# Reviewing a minibinder against Microbacterium NAD(+) diphosphatase

The binder covers a surface of Microbacterium NAD(+) diphosphatase where a largely nonpolar helix face meets loops rich in aromatic residues and glycine. All structures and binding effects described here are predicted by computation, not measured.

Target sequence: MPPPKRPGSDCATSEDGSATSRQSSLIEALALAGWLRDAPFCPSCGGGTELRQAGWSRRCLACGREHFPRTDPAVIVAVESRDGERLLLGANANWGGRMYSCFAGFTEAGESLEATVHREIEEEAGVRLHALRYVASQPWPFPRSLMLGFRAVVDDEAAARPDGQEIIDVRWFTRAEIGSSLDGEGPVGLPGRASIARALIMDWYEERA

Starting binder, 67 residues in three helices: HLSRAELRAIAEGILRFLTDEARDMRMRDAIRQLDGFQARLNTDMSVGELNRLIDELEAFGAKKIPP

Predicted complex (target, then binder):
Amino acid sequence: MPPPKRPGSDCATSEDGSATSRQSSLIEALALAGWLRDAPFCPSCGGGTELRQAGWSRRCLACGREHFPRTDPAVIVAVESRDGERLLLGANANWGGRMYSCFAGFTEAGESLEATVHREIEEEAGVRLHALRYVASQPWPFPRSLMLGFRAVVDDEAAARPDGQEIIDVRWFTRAEIGSSLDGEGPVGLPGRASIARALIMDWYEERA
Amino acid sequence: HLSRAELRAIAEGILRFLTDEARDMRMRDAIRQLDGFQARLNTDMSVGELNRLIDELEAFGAKKIPP
């Protein structure tokens, strides 16, 4: 991101005061609104609640407990070949068959982010990983997620395979192929400019560009 | 608890966010579906209708528009 990827400066990790501030405000508003819509009652006792702190907390009118907006951690991982020259991306059944992105999954109760990375990538893409490195985080309003972005290196490139359910294809991409897709010329689509997946792809891409 | 005006603003925000992303990804079918959601939002909608539209938009985003 920073120097914000020069032409592709985006809102995922920037502290820029203009477009990033407006998108962050929108995502924050959507997350808060989602919480307000989904959880109008006290999760402890079922009682009615009143809004406090300008909508950033709720107090139960019956039991007095205070509740706060939730955000759910999820990992998203740019998976690299051993020589760092290719990325493994996956196609989800729901994306129309032409769109590839990084692998993602929610952290489960009691699980570390590192454990989540290993579990999700093995489940979805069949590969084991090493050299996990945190890159950046991004809130994402659908659902109310905190996306935690990593890069990692595969142990065995040949083990890559789709899970056959959510992930219908996995594929190794070179920087030339990624560059073509970014220009709108390749046969596959990549995530949009608001996406942390794109930021992860660009972080890898620009390292050797 | 949220007013009609607040719900409308939420729906408009979600639609704009998803539409911009779908266009970046060049997802023609998703753009067409989002145009359908916009057409519904352009009508006079009750609080109940707005809440249902928002539910549908959030489900659409979660399913079709990756982070």
């Amino acid at each position: 991101m920073p120097p914000p990827k020069r032409p592709g400066s985006d809102c995922a990790t920037s502290e820029d005061g203009s477009a990033t501030s407006r998108q962050s405000s929108l995502i924050e508003a959507l997350a808060l609104a989602g919480w307000l819509r989904d959880a109008p009652f006290c999760p402890s006792c079922g009682g009615g609640t009143e809004l406090r702190q300008a909508g950033w907390s709720r107090r139960c009118l019956a039991c007095g407990r205070e509740h706060f907006p939730r955000t759910d951690p999820a990992v998203i991982v740019a998976v690299e070949s051993r020589d760092g020259e290719r990325l493994l991306l996956g196609a989800n059944a729901n994306w129309g068959g032409r769109m590839y992105s990084c692998f993602a999954g929610f952290t489960e109760a009691g699980e570390s982010l590192e454990a989540t990375v290993h579990r999700e990538i093995e489940e979805e893409a069949g590969v084991r990983l090493h050299a996990l490195r945190y890159v950046a985080s991004q809130p994402w309003p659908f659902p109310r997620s905190l996306m935690l972005g990593f890069r990692a290196v595969v142990d065995d490139e040949a083990a890559a395979r789709p899970d056959g359910q959510e992930i219908i294809d996995v594929r190794w991409f070179t920087r030339a192929e990624i560059g073509s897709s970014l220009d709108g010329e390749g046969p596959v689509g990549l995530p949009g400019r608001a996406s942390i997946a794109r930021a992860l792809i660009m972080d890898w891409y620009e390292e050797r560009a | 608890h949220l007013s009609r005006a607040e719900l409308r603003a939420i729906a408009e925000g979600i639609l704009r966010f998803l539409t911009d992303e779908a266009r970046d990804m060049r997802m023609r079918d998703a753009i067409r579906q989002l145009d359908g959601f916009q057409a519904r939002l352009n009508t006079d909608m009750s609080v109940g209708e707005l809440n249902r539209l928002i539910d549908e938009l959030e489900a659409f985003g979660a399913k079709k528009i990756p982070p």

Binder helix 1 runs from target L30 and A33, past W140 and F142, to the loop carrying G192, R193 and A194. Helix 3 reaches target R37 and N94, and the binder's terminal prolines rest against target tryptophans and methionines. Each candidate is compared with the baseline, the best design so far.

## 1. E21Q

E21Q, in helix 1, is neither favored nor disfavored by the calculation. Binder E21 lies against target G192 and A194 and hydrogen-bonds to the A194 backbone. The neutral glutamine leans on target W140 instead, and binder P67 loses its backbone bonds to target I196 and A197. New packing may offset these losses. The baseline keeps E21.

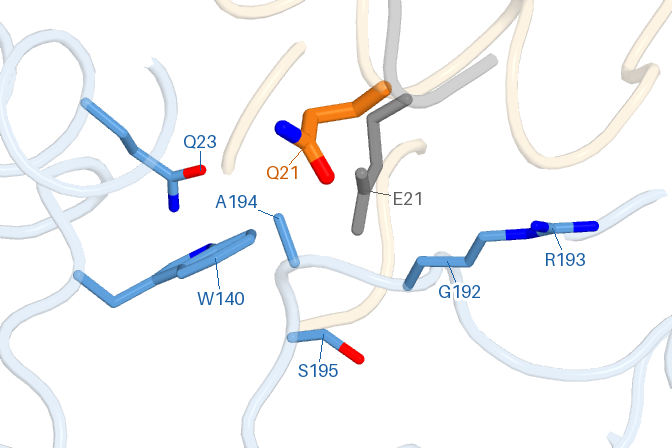
E21Q near target W140, G192 and A194, with the old side chain gray, the new one orange and target residues blue. These views use one predicted model apiece and draw its polar contacts as dashes; the description keeps to bonds found in a majority of the models.

## 2. E58K

Reversing a helix 3 charge with E58K leaves the calculated standing about level, and it is not adopted. Binder E58 forms a salt bridge with target R37 and contacts F142, whereas lysine only grazes them. This bridge appears dispensable, perhaps because binder D55 also pairs with R37.

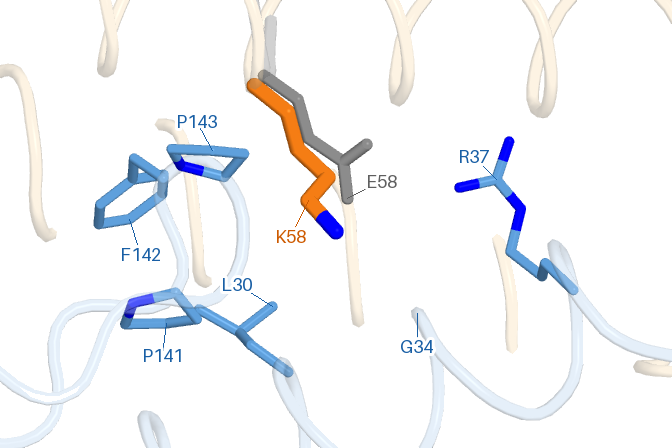
E58K beside target R37 and F142.

## 3. R16M

The calculation is indifferent to R16M in helix 1. Both the charged arginine and the nonpolar methionine merely brush target L26, so there seems to be little interface to gain or lose. R16 stays.

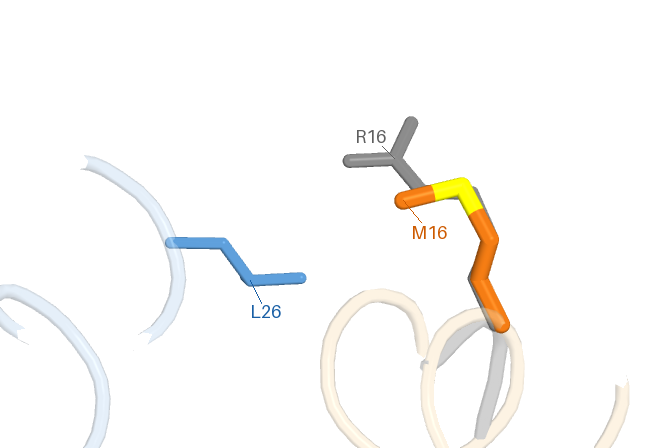
R16M beside target L26.

## 4. D24E and K63N

D24E in helix 1, combined with K63N in helix 3, is strongly disfavored by the calculation. In the baseline, binder D24 nestles against target G192 and R193, engaging R193 through a salt bridge and a bond to its backbone, while binder K63 touches target N94. The candidate cannot be placed reliably on the target. Glutamate's extra length may spoil the fit, but the shorter side chain at 63 could also contribute.

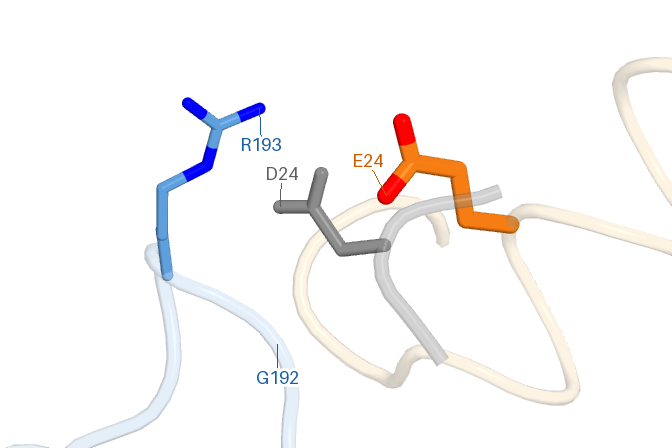
D24E near target G192 and R193, with the candidate laid onto the baseline's pose.

## 5. D24E and R26K

Pairing D24E with R26K, in the loop after helix 1, is also heavily disfavored. Binder R26 normally hydrogen-bonds to the backbone of target G184. Both substitutions preserve charge, yet no dependable complex emerges, which suggests that reach and geometry matter. D24E is the common suspect in this candidate and the previous one, though neither isolates it.

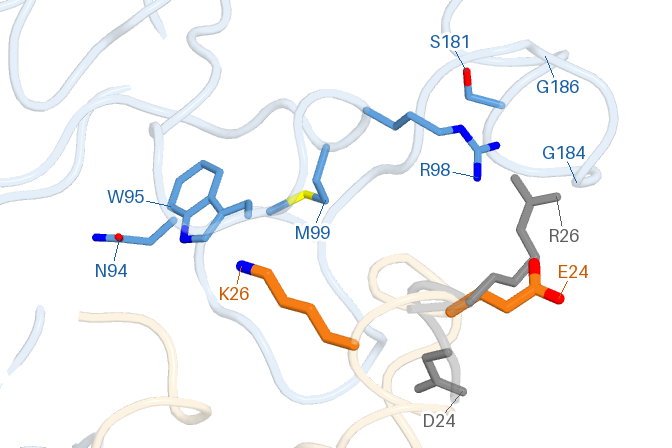
R26K and D24E overlaid on the baseline's pose, with target M99, G184 and G186.

## 6. I54G and K64R

I54G and K64R, both in helix 3, together make little difference to the calculation and are not kept. Glycine gives up the packing of binder I54 against target R37, and binder N51 loses its hydrogen bonds to that arginine. Binder R64 bonds to the target N94 backbone just as lysine does. The contacts around R37 again look forgiving.

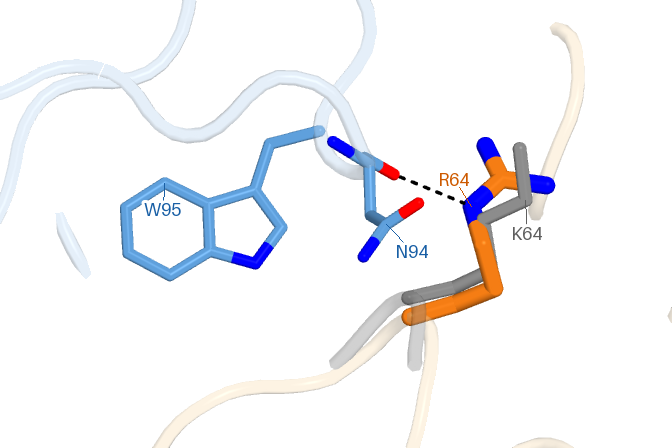
K64R beside target N94 and W95.

## 7. D24Y

The calculation strongly disfavors D24Y on its own. A bulky, uncharged ring replaces the short carboxylate that pairs with target R193, and the binder's placement becomes uncertain. This isolates position 24 as sensitive, probably because aspartate suits the target loop in both size and charge.

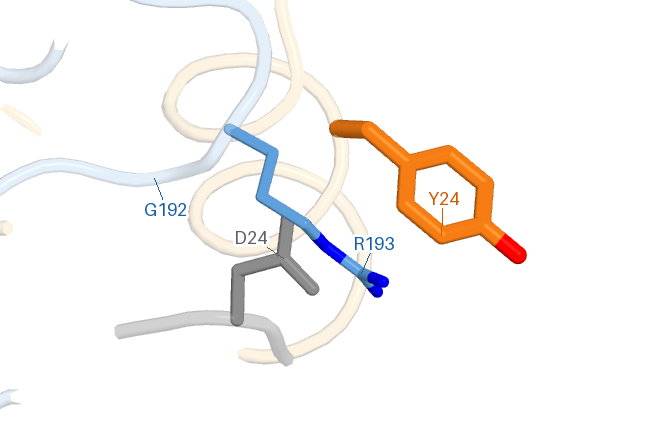
D24Y superimposed on the baseline's pose, beside target G192 and R193.

## 8. I10L and D24R

With I10L and D24R in helix 1, the design is disfavored by a wide margin. Binder I10 rests on target A33 in the baseline, but the candidate gives no trustworthy arrangement to compare. Arginine at 24 would face the like charge of target R193, a plausible cause that leaves the effect of I10L unknown.

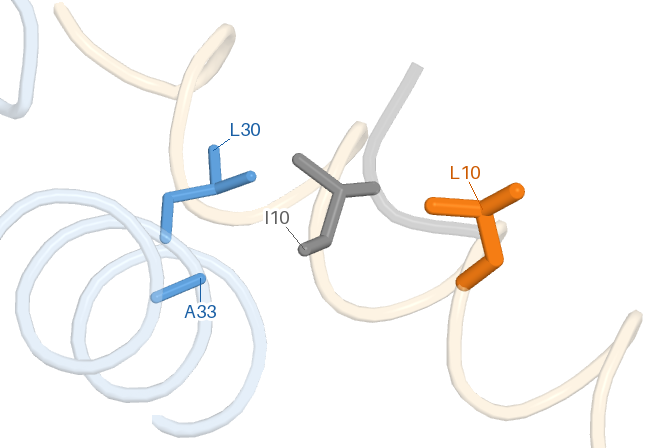
I10L laid onto the baseline's pose, near target L30 and A33.

## 9. P66F

P66F, in the binder's tail, is disfavored by the calculation. Proline sits against target W95 and M99, while phenylalanine moves over to W140 and F142. Binder E58 and A62 lose their packing with F142, and binder F17 leaves target A194. The larger, less constrained residue seems to rearrange the tail at a cost to its neighbors, so P66 remains.

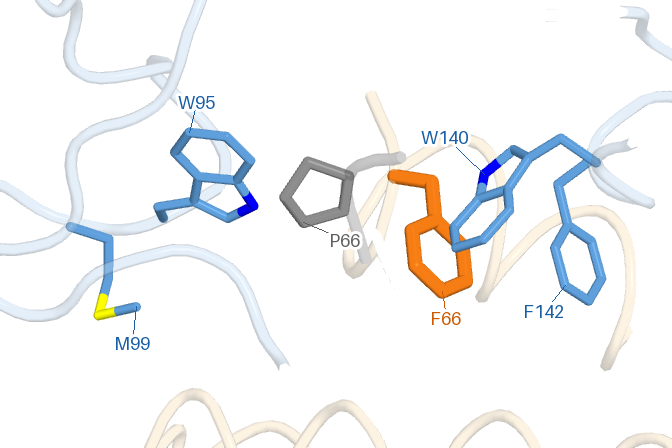
P66F among target W95, M99, W140 and F142.

## 10. I14V and L18E

The helix 1 pair I14V and L18E is sharply disfavored. In the baseline, binder I14 covers target L30 and joins binder L18 against target F142. The candidate has no credible bound position. Trimming one nonpolar side chain and charging the other probably undermines this hydrophobic patch, although their effects cannot be separated.

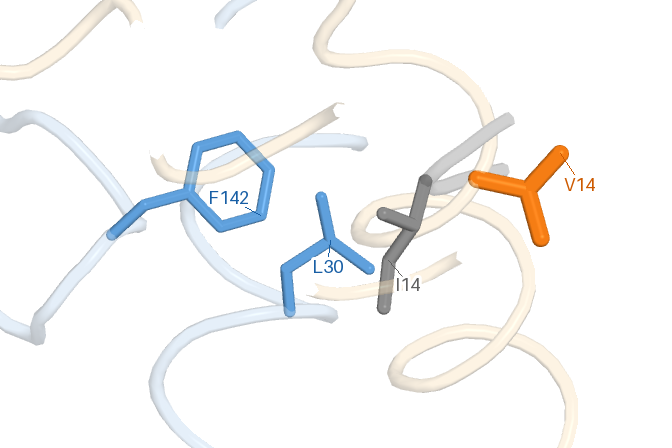
I14V overlaid on the baseline's pose, near target L30 and F142.

## 11. F17L

F17L alone, in helix 1, is strongly disfavored by the calculation. The ring of binder F17 spans target L26, I27, W140, P141, F142 and A194, linking the helix face to the loops. With leucine, the model finds no convincing placement. Hydrophobicity alone appears insufficient without the ring's breadth, and the starting design remains the baseline.

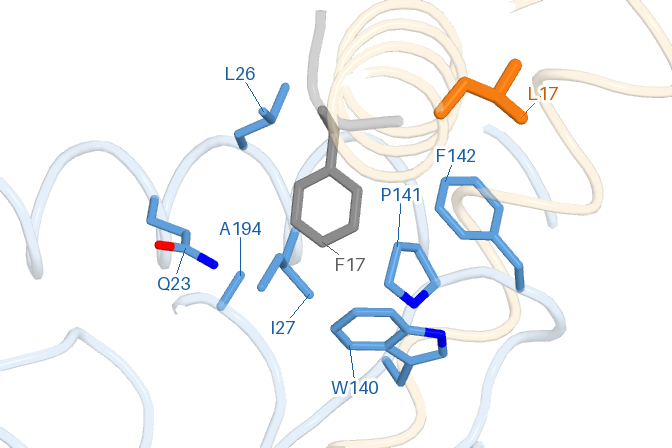
F17L laid onto the baseline's pose, among target I27, W140, F142 and A194.

## 12. K64Y

K64Y, at the end of helix 3, is favored by the calculation and enters the baseline. Lysine hydrogen-bonds to the backbone of target N94, whereas tyrosine lies against that residue. A flat ring may cover this loop better than a flexible, charged chain, consistent with the absence of a gain in the candidate carrying arginine here.

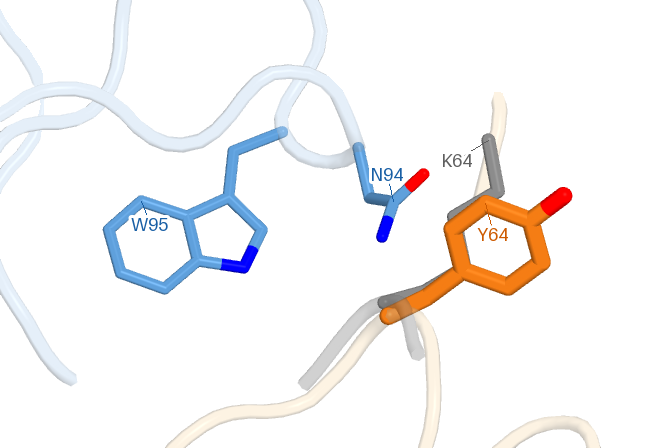
K64Y beside target N94 and W95.

## 13. L18F and I31V

The calculation favors L18F in helix 1 together with I31V in helix 2, and both join K64Y in the baseline. Binder F18 keeps leucine's contact with target F142, now between aromatic residues, while position 31 has no lasting target contact in either form. Binder F17 trades target P141 for Q23, and binder R26 gains a bond to the target G186 backbone. The new ring is the more direct explanation, but V31 could act through the binder's fold.

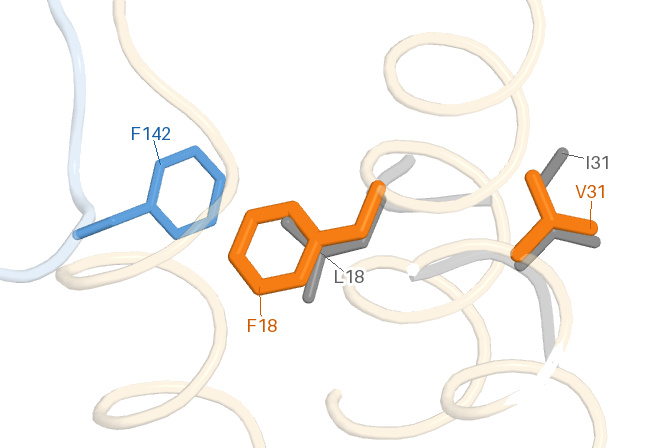
L18F and I31V, shown with target F142.

## 14. I14F and F17N

I14F with F17N, which moves an aromatic ring along helix 1, is disfavored relative to the new baseline. Binder F14 touches target L30 and F142, as isoleucine does. The small, polar N17 retains F142 but gives up target Q23, I27, W140 and A194. A ring at 14 apparently cannot replace the one at 17, and neither substitution is kept.

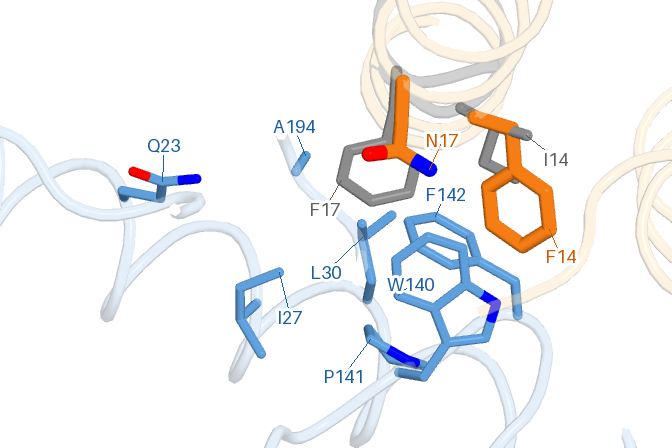
F17N and I14F among target I27, L30, W140 and F142.

## 15. G61A

Adding a methyl group to helix 3 through G61A is disfavored by the calculation. Binder G61 makes no consistent target contact, and alanine only skims target F142. Meanwhile binder F17 loses F142 and picks up P141. The methyl may nudge the aromatic cluster out of register, though the contacts offer only weak evidence. Glycine stays.

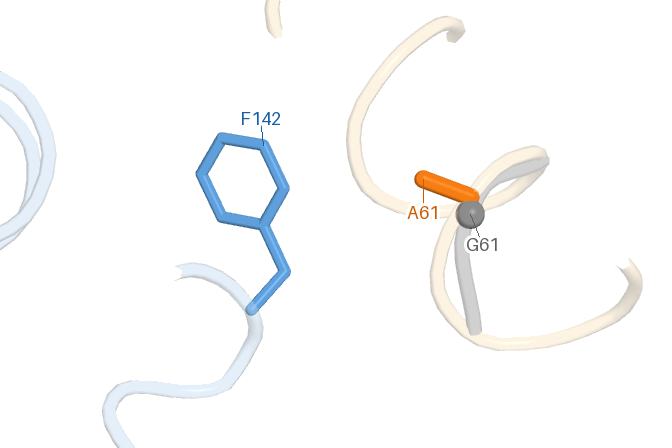
G61A beside target F142.

## 16. E21Q and G61A

Combining E21Q with G61A is strongly disfavored. In this baseline, binder E21 hydrogen-bonds to the backbones of target G192 and A194. Glutamine keeps the A194 bond and adds packing with W140 but loses the G192 bond, while binder A61 again just grazes F142. The penalty exceeds that of G61A alone, so the tolerance for E21Q seen earlier seems to depend on the surrounding sequence.

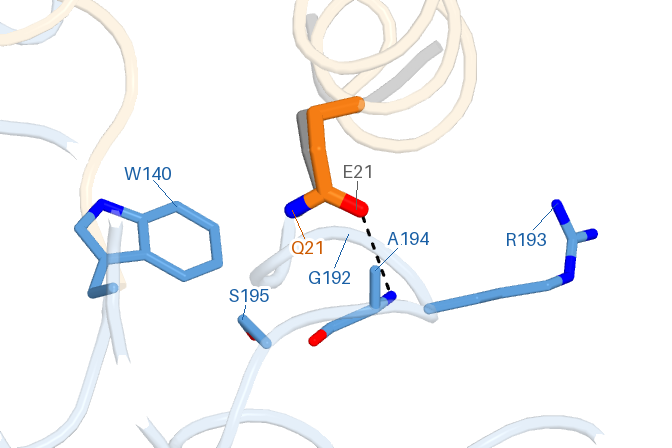
E21Q near target W140, G192 and A194.

## 17. D24S and P67R

D24S in helix 1 and P67R at the C terminus are together heavily disfavored by the calculation. Serine scarcely reaches target G192 and R193, forfeiting aspartate's salt bridge and hydrogen bond. Binder R67 preserves proline's packing with target W140 and M147 and its backbone bond to I196, but loses the bonds to S195 and A197. The result fits the sensitivity of position 24, though either substitution may contribute.

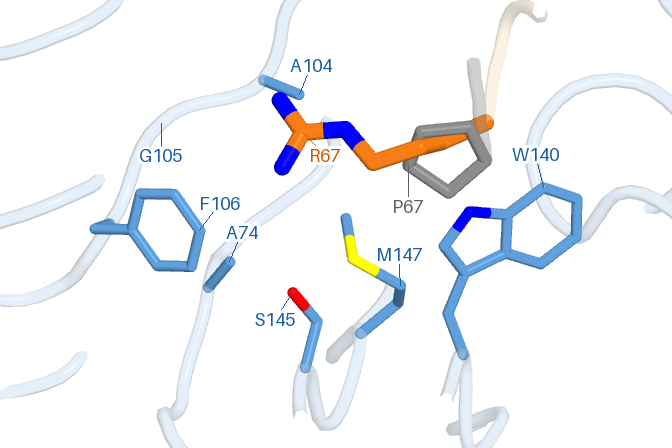
P67R among target F106, W140 and M147.

## The resulting design

Candidate 13 is the best overall. It carries L18F, I31V and K64Y, is strongly favored over the start, and has a confidently predicted interface.

Final binder: HLSRAELRAIAEGILRFFTDEARDMRMRDAVRQLDGFQARLNTDMSVGELNRLIDELEAFGAKYIPP

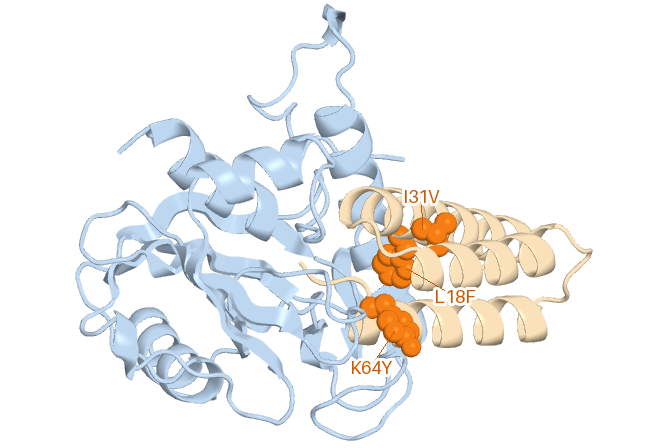
The whole final complex, with the target pale blue, the binder pale orange and the side chains of L18F, I31V and K64Y as orange spheres.

## What this target wants from a binder

The predictions favor a nonpolar face on helix 1 over target L30, W140 and F142. Binder F17 supplies the central ring, flanked by I14 and a hydrophobic residue at 18, where phenylalanine is favored in company with V31. Candidates that shrink position 17 or bring a charge to 18 fare poorly.

At target G192 and R193, the preference is for a short acid, binder D24. Every candidate replacing it is strongly disfavored, even with glutamate, although only tyrosine is tested alone. Binder E21 and R26 are worth retaining for their hydrogen bonds to nearby target backbone.

Toward the binder's C terminus, the predictions favor glycine at 61, tyrosine at 64 against target N94, and proline at 66 against W95 and M99. Added bulk at 61 or 66 is best avoided, and P67 provides backbone bonds worth preserving. Binder positions 16, 54 and 58 tolerate the substitutions tried and appear to contribute less to predicted binding.